# Engineering a nanobody against ribosomal protein bL12

A glutamate stands on a helix of large ribosomal subunit protein bL12, just beyond a short loop and near a patch of hydrophobic side chains. This surface is the target of a 126-residue nanobody. Every structure and binding outcome described here comes from computation rather than measurement.

Target sequence: MSNIESIVEKLSSLTLLQAAELSKRLEEEWGVSAAAPVAVVASAAGESAAAVAEKTEFEVFLEGFDAKKKISVIKEVRAITELGLKEAKDFVESAPKSLKTGVSKDEAEELKKKLEAAGATIILR

Starting nanobody: QVQLVESGGGLVQAGGSLRLSCAASGRTFSIKAMGWFRQAPGKEREIVGAIHWKFGITYYADSVRGRVTISRDYAQNTVYLQMNSLKPEDTAVYYCAAARSARYLGRAEPSYYDYWGQGTQVTVSS

A model of the two together, with the target as the first chain:
């Protein structure tokens, strides 16, 4: 019996919540992140590339929101930022305000789609 | 574990400016928010401001609003506190703090922060 099959059997007994916690623990133990730590080593080259490359970083700017959908916008901001309710409400009510800078085109468009579906007005700039 | 090291403190004349830095090391992927606190002699530690690590959303205490700016260099795991128009009342030990949750970003209670630096002294002379 291979070690891999034994591991699969044990993993199969986990609930969805337990699997999510395991994944979080592994990310912490392995030192991995959404942004690879080694990418910092290329910061000088990355800085130069950013200076000469066409626009690859965007600002996701919250211009405003539909007043009828304010609660929906707050819920979406909570989901994407993991802020508490009060903190997300304070952010949304402080519009117009920047949500995030230095994001890729794909991430910026995803954020815009989610927030506009909730009732926000988003400017990518 | 996460380790935080502050730098940039010192003596400055009233009306001057000072920039503090806080470098994070260790398991920095767990950091979701960072904050600056200060403690003057004989007073309780108070929040100066906080920043959402991933999104850069900031909150400032009313006592310093308009005079300070918190920024971060996400790639360098460093947060900065730029202080302008400094007053003698700003004299304190300034602490960098980090939290594993952004749920309480900007709240004043130190207990919401999981990691702390050793502090850097800022003295504003009149």
């Amino acid at each position: 019996m291979s070690n891999i099959e034994s591991i699969v059997e044990k993993l199969s007994s986990l609930t969805l919540l337990q699997a999510a916690e395991l994944s979080k623990r592994l990310e912490e133990e392995w030192g991995v992140s959404a942004a690879a730590p080694v990418a910092v080593v290329a910061s000088a080259a990355g800085e130069s590339a950013a200076a000469v490359a066409e626009k690859t970083e965007f600002e996701v700017f919250l211009e405003g929101f539909d007043a009828k959908k304010k609660i929906s916008v707050i819920k979406e901001v909570r989901a994407i930022t993991e802020l508490g309710l009060k903190e997300a409400k304070d952010f949304v009510e402080s519009a117009p305000k920047s949500l995030k800078t230095g994001v890729s085109k794909d991430e910026a468009e995803e954020l815009k789609k989610k927030l506009e579906a909730a009732g926000a007005t988003i400017i990518l700039r | 574990q996460v380790q935080l090291v502050e730098s940039g403190g010192g003596l400055v004349q009233a009306g001057g400016s000072l920039r503090l830095s806080c470098a994070a090391s260790g398991r920095t992927f767990s950091i979701k928010a960072m904050g600056w606190f200060r403690q003057a002699p004989g007073k309780e530690r108070e929040i100066v401001g906080a920043i959402h690590w991933k999104f850069g959303i900031t909150y400032y205490a009313d006592s310093v609003r308009g005079r300070v700016t918190i920024s971060r260099d996400y790639a360098q795991n460093t947060v900065y506190l730029q202080m302008n128009s400094l007053k003698p009342e700003d004299t304190a030990v300034y602490y960098c703090a980090a939290a594993r949750s952004a749920r309480y970003l900007g709240r004043a209670e130190p207990s919401y922060y999981d990691y702390w630096g050793q502090g850097t002294q800022v003295t504003v002379s009149s």

Numbering is sequential along each chain and follows no antibody scheme. In the starting model, the glutamate, target E87, is met by the nanobody's Y59 and R107, while nanobody H52 hydrogen-bonds to the backbone of target T81 and packs against target L83. Each mutant is made from, and compared with, the template, meaning the best design so far. All substitutions are in the nanobody.

## 1. R103K

R103, in CDR3, forms a backbone-to-backbone hydrogen bond with target G84, and its positive charge lies near target R78. With R103K, the predicted verdict is neutral, and the template stands. Lysine keeps the backbone bond and is no longer close to R78. Any relief of repulsion seems too small to matter.

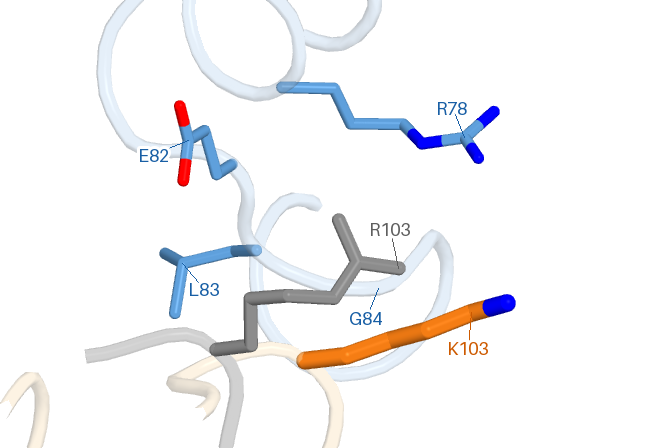
R103K beside target R78, E82, L83 and G84, with the old side chain gray, the new one orange and target residues blue. These views use one predicted model apiece and draw its polar contacts as dashes; some don't hold up in repeat predictions, and the text doesn't count them.

## 2. R107F

R107, also in CDR3, makes a salt bridge with target E87. After R107F, the modelled interface is far less stable, so arginine stays. The mutant has no reliable docked arrangement. Phenylalanine cannot pair with a carboxylate as arginine does, and the loss of that pairing is the likely cause.

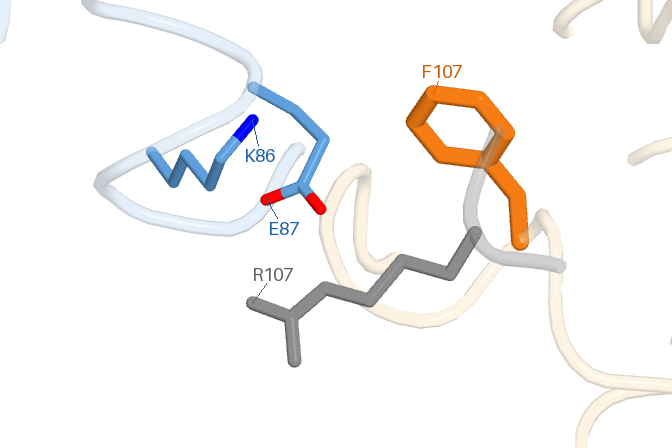
R107F laid onto the earlier design's pose, with target K86 and E87.

## 3. G106S

G106, in CDR3, makes no lasting contact with the target. For the G106S mutant, predicted binding strength grows greatly, and it becomes the template. Serine hydrogen-bonds to target K86 and E87, packs against E87, and bonds to E87 through its backbone as well. A small hydroxyl group appears well suited to this charged stretch of helix, and replacing glycine may also steady the loop.

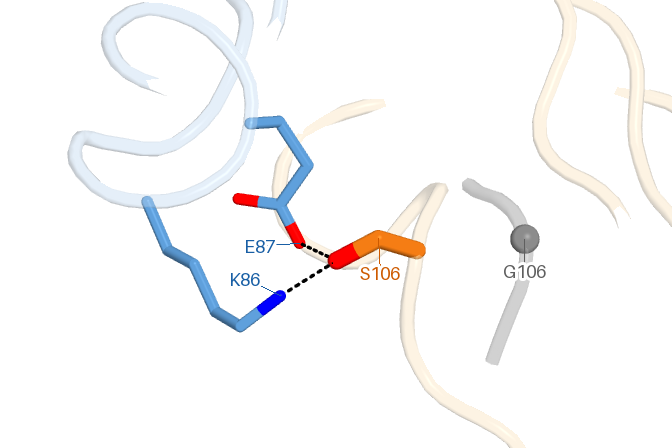
G106S with target K86 and E87.

## 4. S106D

S106 now lies against target K86 and E87. The S106D mutant is predicted to bind about as well, and serine is kept. Aspartate retains the packing and backbone bond to E87 and forms a salt bridge with K86. Nanobody L105 gains a backbone hydrogen bond to E87, and R107 packs against K86. However, the new carboxylate lies near target D90, so repulsion may cancel these gains.

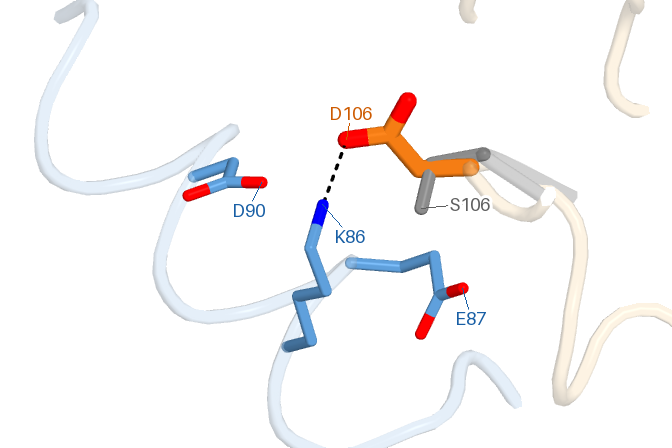
S106D with target K86, E87 and D90.

## 5. F55P

F55, in CDR2, rests on target I80, T81, L99 and K100, where a helix meets a strand. With F55P, binding drops steeply according to the model, and the substitution is discarded. No dependable binding geometry emerges. Proline probably covers too little of this patch and may also distort the loop.

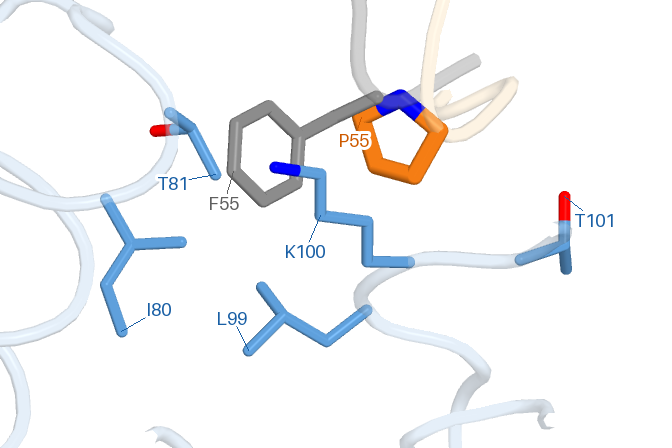
F55P with target I80, T81, L99, K100 and T101.

## 6. F55D

The same phenylalanine, lying between target I80 and the strand at L99 and K100, is replaced by aspartate. The predicted verdict on F55D is a large loss, and F55 remains. Again the complex cannot be modelled with confidence. Although K100 is nearby, a carboxylate is a poor match for a largely nonpolar surface. The simplest reading of both mutants is that this patch needs a broad hydrophobic side chain.

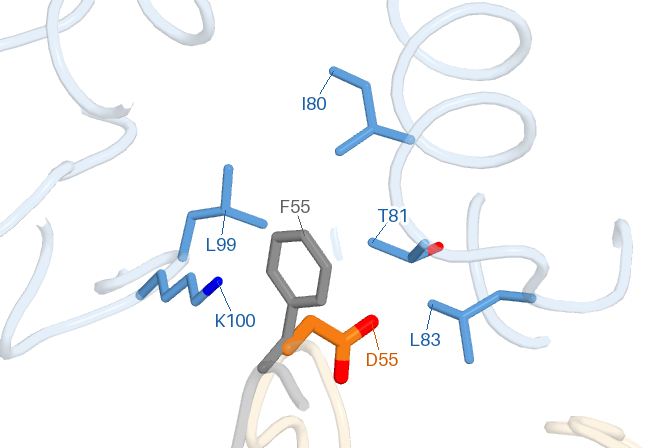
F55D laid onto the earlier design's pose, with target I80, T81, L83, L99 and K100.

## 7. R27D

R27, in CDR1, has no persistent contact with the target. After R27D, the modelled interface is about as stable as before, and the template is unchanged. Aspartate makes no steady contact either, though nanobody L105 picks up a backbone hydrogen bond to target E87. Position 27 is presumably too remote for its charge to count.

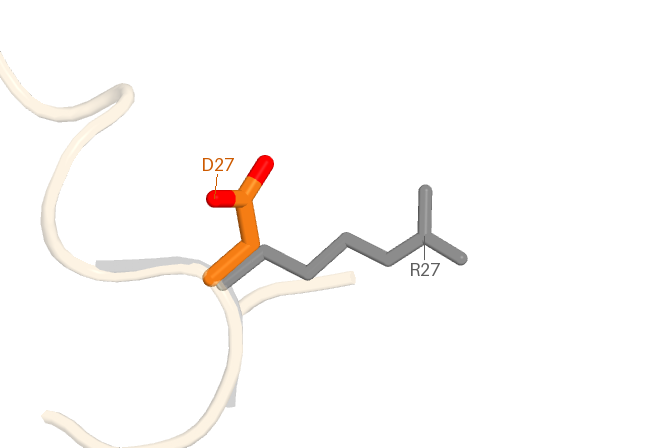
R27D, with the old nanobody laid onto the new pose and no target residue near enough to draw.

## 8. G56V

G56 follows F55 in CDR2 and has no steady target contact. For the G56V mutant, predicted binding strength grows, and the template now carries G106S/G56V. Valine packs against target S98 and L99 and forms a backbone-to-backbone hydrogen bond with L99. Nanobody I57 gains packing against target L83, and nanobody K54 is no longer close to the like charge of target K100. Valine favors an extended backbone, which may help CDR2 lie along the target strand while adding nonpolar contact.

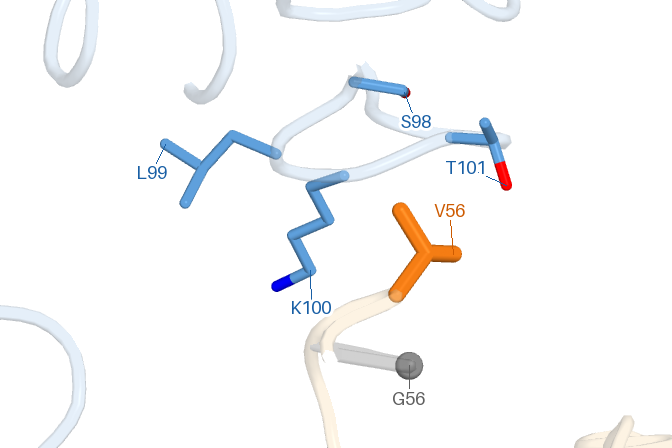
G56V with target S98, L99, K100 and T101.

## 9. R103K

In the new template, R103 still bonds to the backbone of target G84 and lies near target R78. Here the R103K mutant is predicted to bind essentially no differently, so arginine is retained. Lysine preserves the G84 bond without the close approach to R78, and nanobody V56 adds packing against target K100. The agreement between templates suggests that either basic residue can present the backbone for this bond.

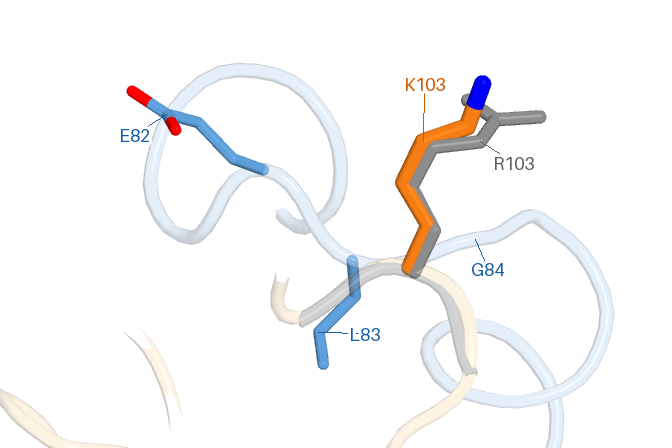
R103K, with the old nanobody laid onto the new pose, beside target E82, L83 and G84.

## 10. Y104A

Y104, in CDR3, only grazes target E87. With Y104A, binding falls sharply in the model, and tyrosine stays. Alanine makes no lasting contact, and other interactions shift. The backbone hydrogen bonds from nanobody R103 to target G84 and from S106 to target E87 disappear. Nanobody A102 and R103 now pack against target L83 and G84, respectively, and V56 trades target S98 for K100. The ring may therefore support the shape of CDR3, a role its slight target contact would not reveal.

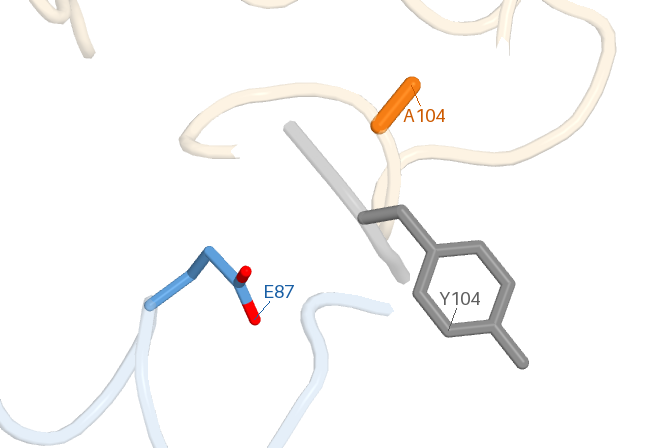
Y104A with target E87.

## 11. L105E

L105, in CDR3, packs against L83 in the target loop. The predicted verdict on L105E is a large loss, and leucine is kept. The model finds no convincing placement for this mutant. Glutamate would put a charge against a hydrophobic side chain and near the acidic E87, and either could be costly.

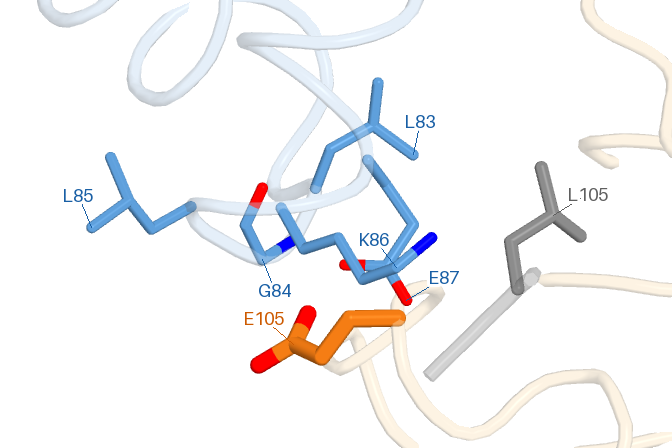
L105E laid onto the earlier design's pose, with target L83, G84, L85, K86 and E87.

## 12. K54N

K54, in CDR2, now makes only glancing contact with target K100. After K54N, the computed interface is roughly as stable as before, and the template stands. Asparagine brushes K100 just as lightly, while nanobody V56 gains packing against it. Removing the positive charge probably achieves little because this template already lacks the close approach between the lysines.

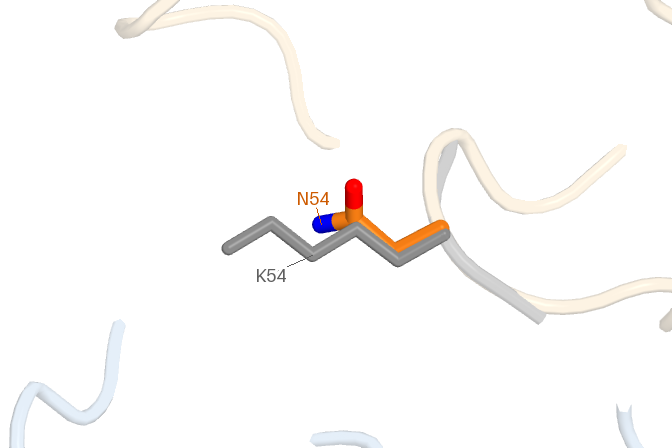
K54N, with the old nanobody laid onto the new pose and no target residue near enough to draw.

## 13. Y59L

Y59, in CDR2, hydrogen-bonds to the backbone of target E87 and packs against that residue. For the Y59L mutant, predicted binding strength shrinks greatly, so tyrosine remains. Leucine makes no steady target contact, and nanobody V56 shifts its packing from target S98 to K100 and T101. Leucine lacks both the reach and the hydroxyl of tyrosine, and this mutant cannot tell us which matters more.

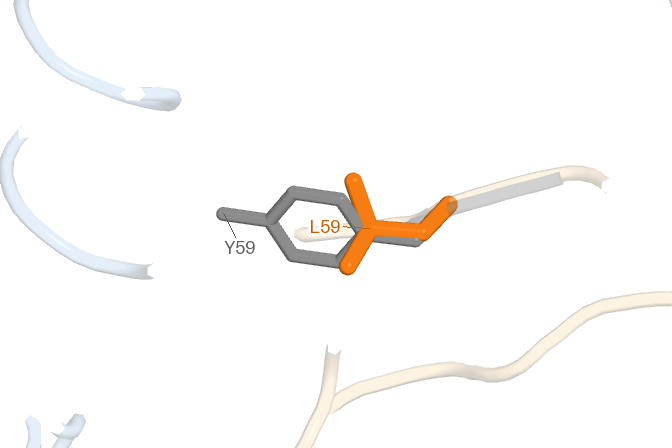
Y59L, with the old nanobody laid onto the new pose and no target residue near enough to draw.

## 14. S111E

S111, further along CDR3, has no lasting contact with the target. The S111E mutant is expected to bind much as the template does and is not carried forward. Glutamate also stays clear of the target, although nanobody Y59 gains packing against target D90. The added charge probably faces solvent.

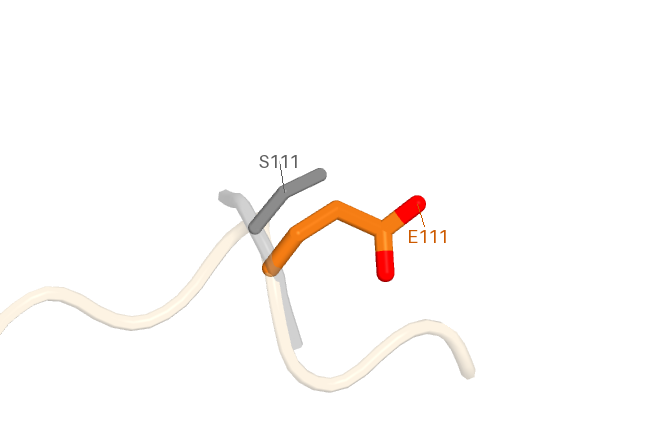
S111E, with no target residue near enough to draw.

## 15. S106I

In the current template, S106 packs against target E87 and hydrogen-bonds to it through both side chain and backbone. With S106I, modelled binding drops steeply, and serine is retained. No trustworthy complex is obtained. Isoleucine is bulky and its side chain cannot form hydrogen bonds. Since serine and aspartate perform alike and serine far outperforms glycine, the position seems to suit a short polar side chain.

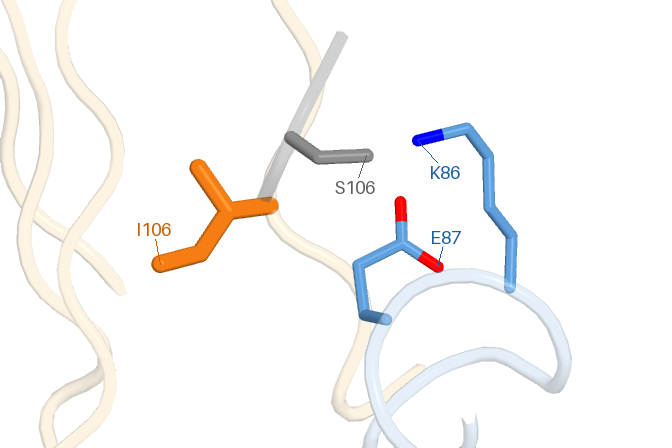
S106I laid onto the earlier design's pose, with target K86 and E87.

## What the target favors

The best design is G106S/G56V. It is predicted to bind far better than the starting nanobody, with moderate confidence in the modelled interface.

Final nanobody: QVQLVESGGGLVQAGGSLRLSCAASGRTFSIKAMGWFRQAPGKEREIVGAIHWKFVITYYADSVRGRVTISRDYAQNTVYLQMNSLKPEDTAVYYCAAARSARYLSRAEPSYYDYWGQGTQVTVSS

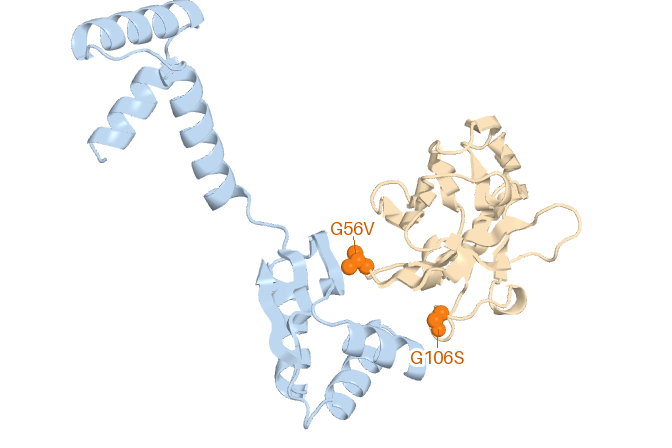
The final complex, with the target pale blue, the nanobody pale orange and the side chains that differ from the start as orange spheres.

Around target E87, the predictions favor polar partners from the nanobody: arginine at 107 for a salt bridge, tyrosine at 59 to reach the backbone, and a short hydrogen-bonding residue at 106. They also favor tyrosine at 104, apparently to support CDR3.

Across target I80, L83 and L99, they favor nonpolar packing, supplied by the nanobody's F55, V56 and L105, with V56 also pairing with the target strand. Nanobody H52 and I57 add contacts in this region, and K32 forms a salt bridge with target E82 in the final model, but these positions remain untested. The substitutions tried at nanobody positions 27, 54, 103 and 111 make little predicted difference.

The models argue against acidic residues at nanobody positions 55 and 105, proline at 55, and trimming Y104 to alanine. They also disfavor replacing the polar groups at 59, 106 and 107 with purely hydrophobic side chains.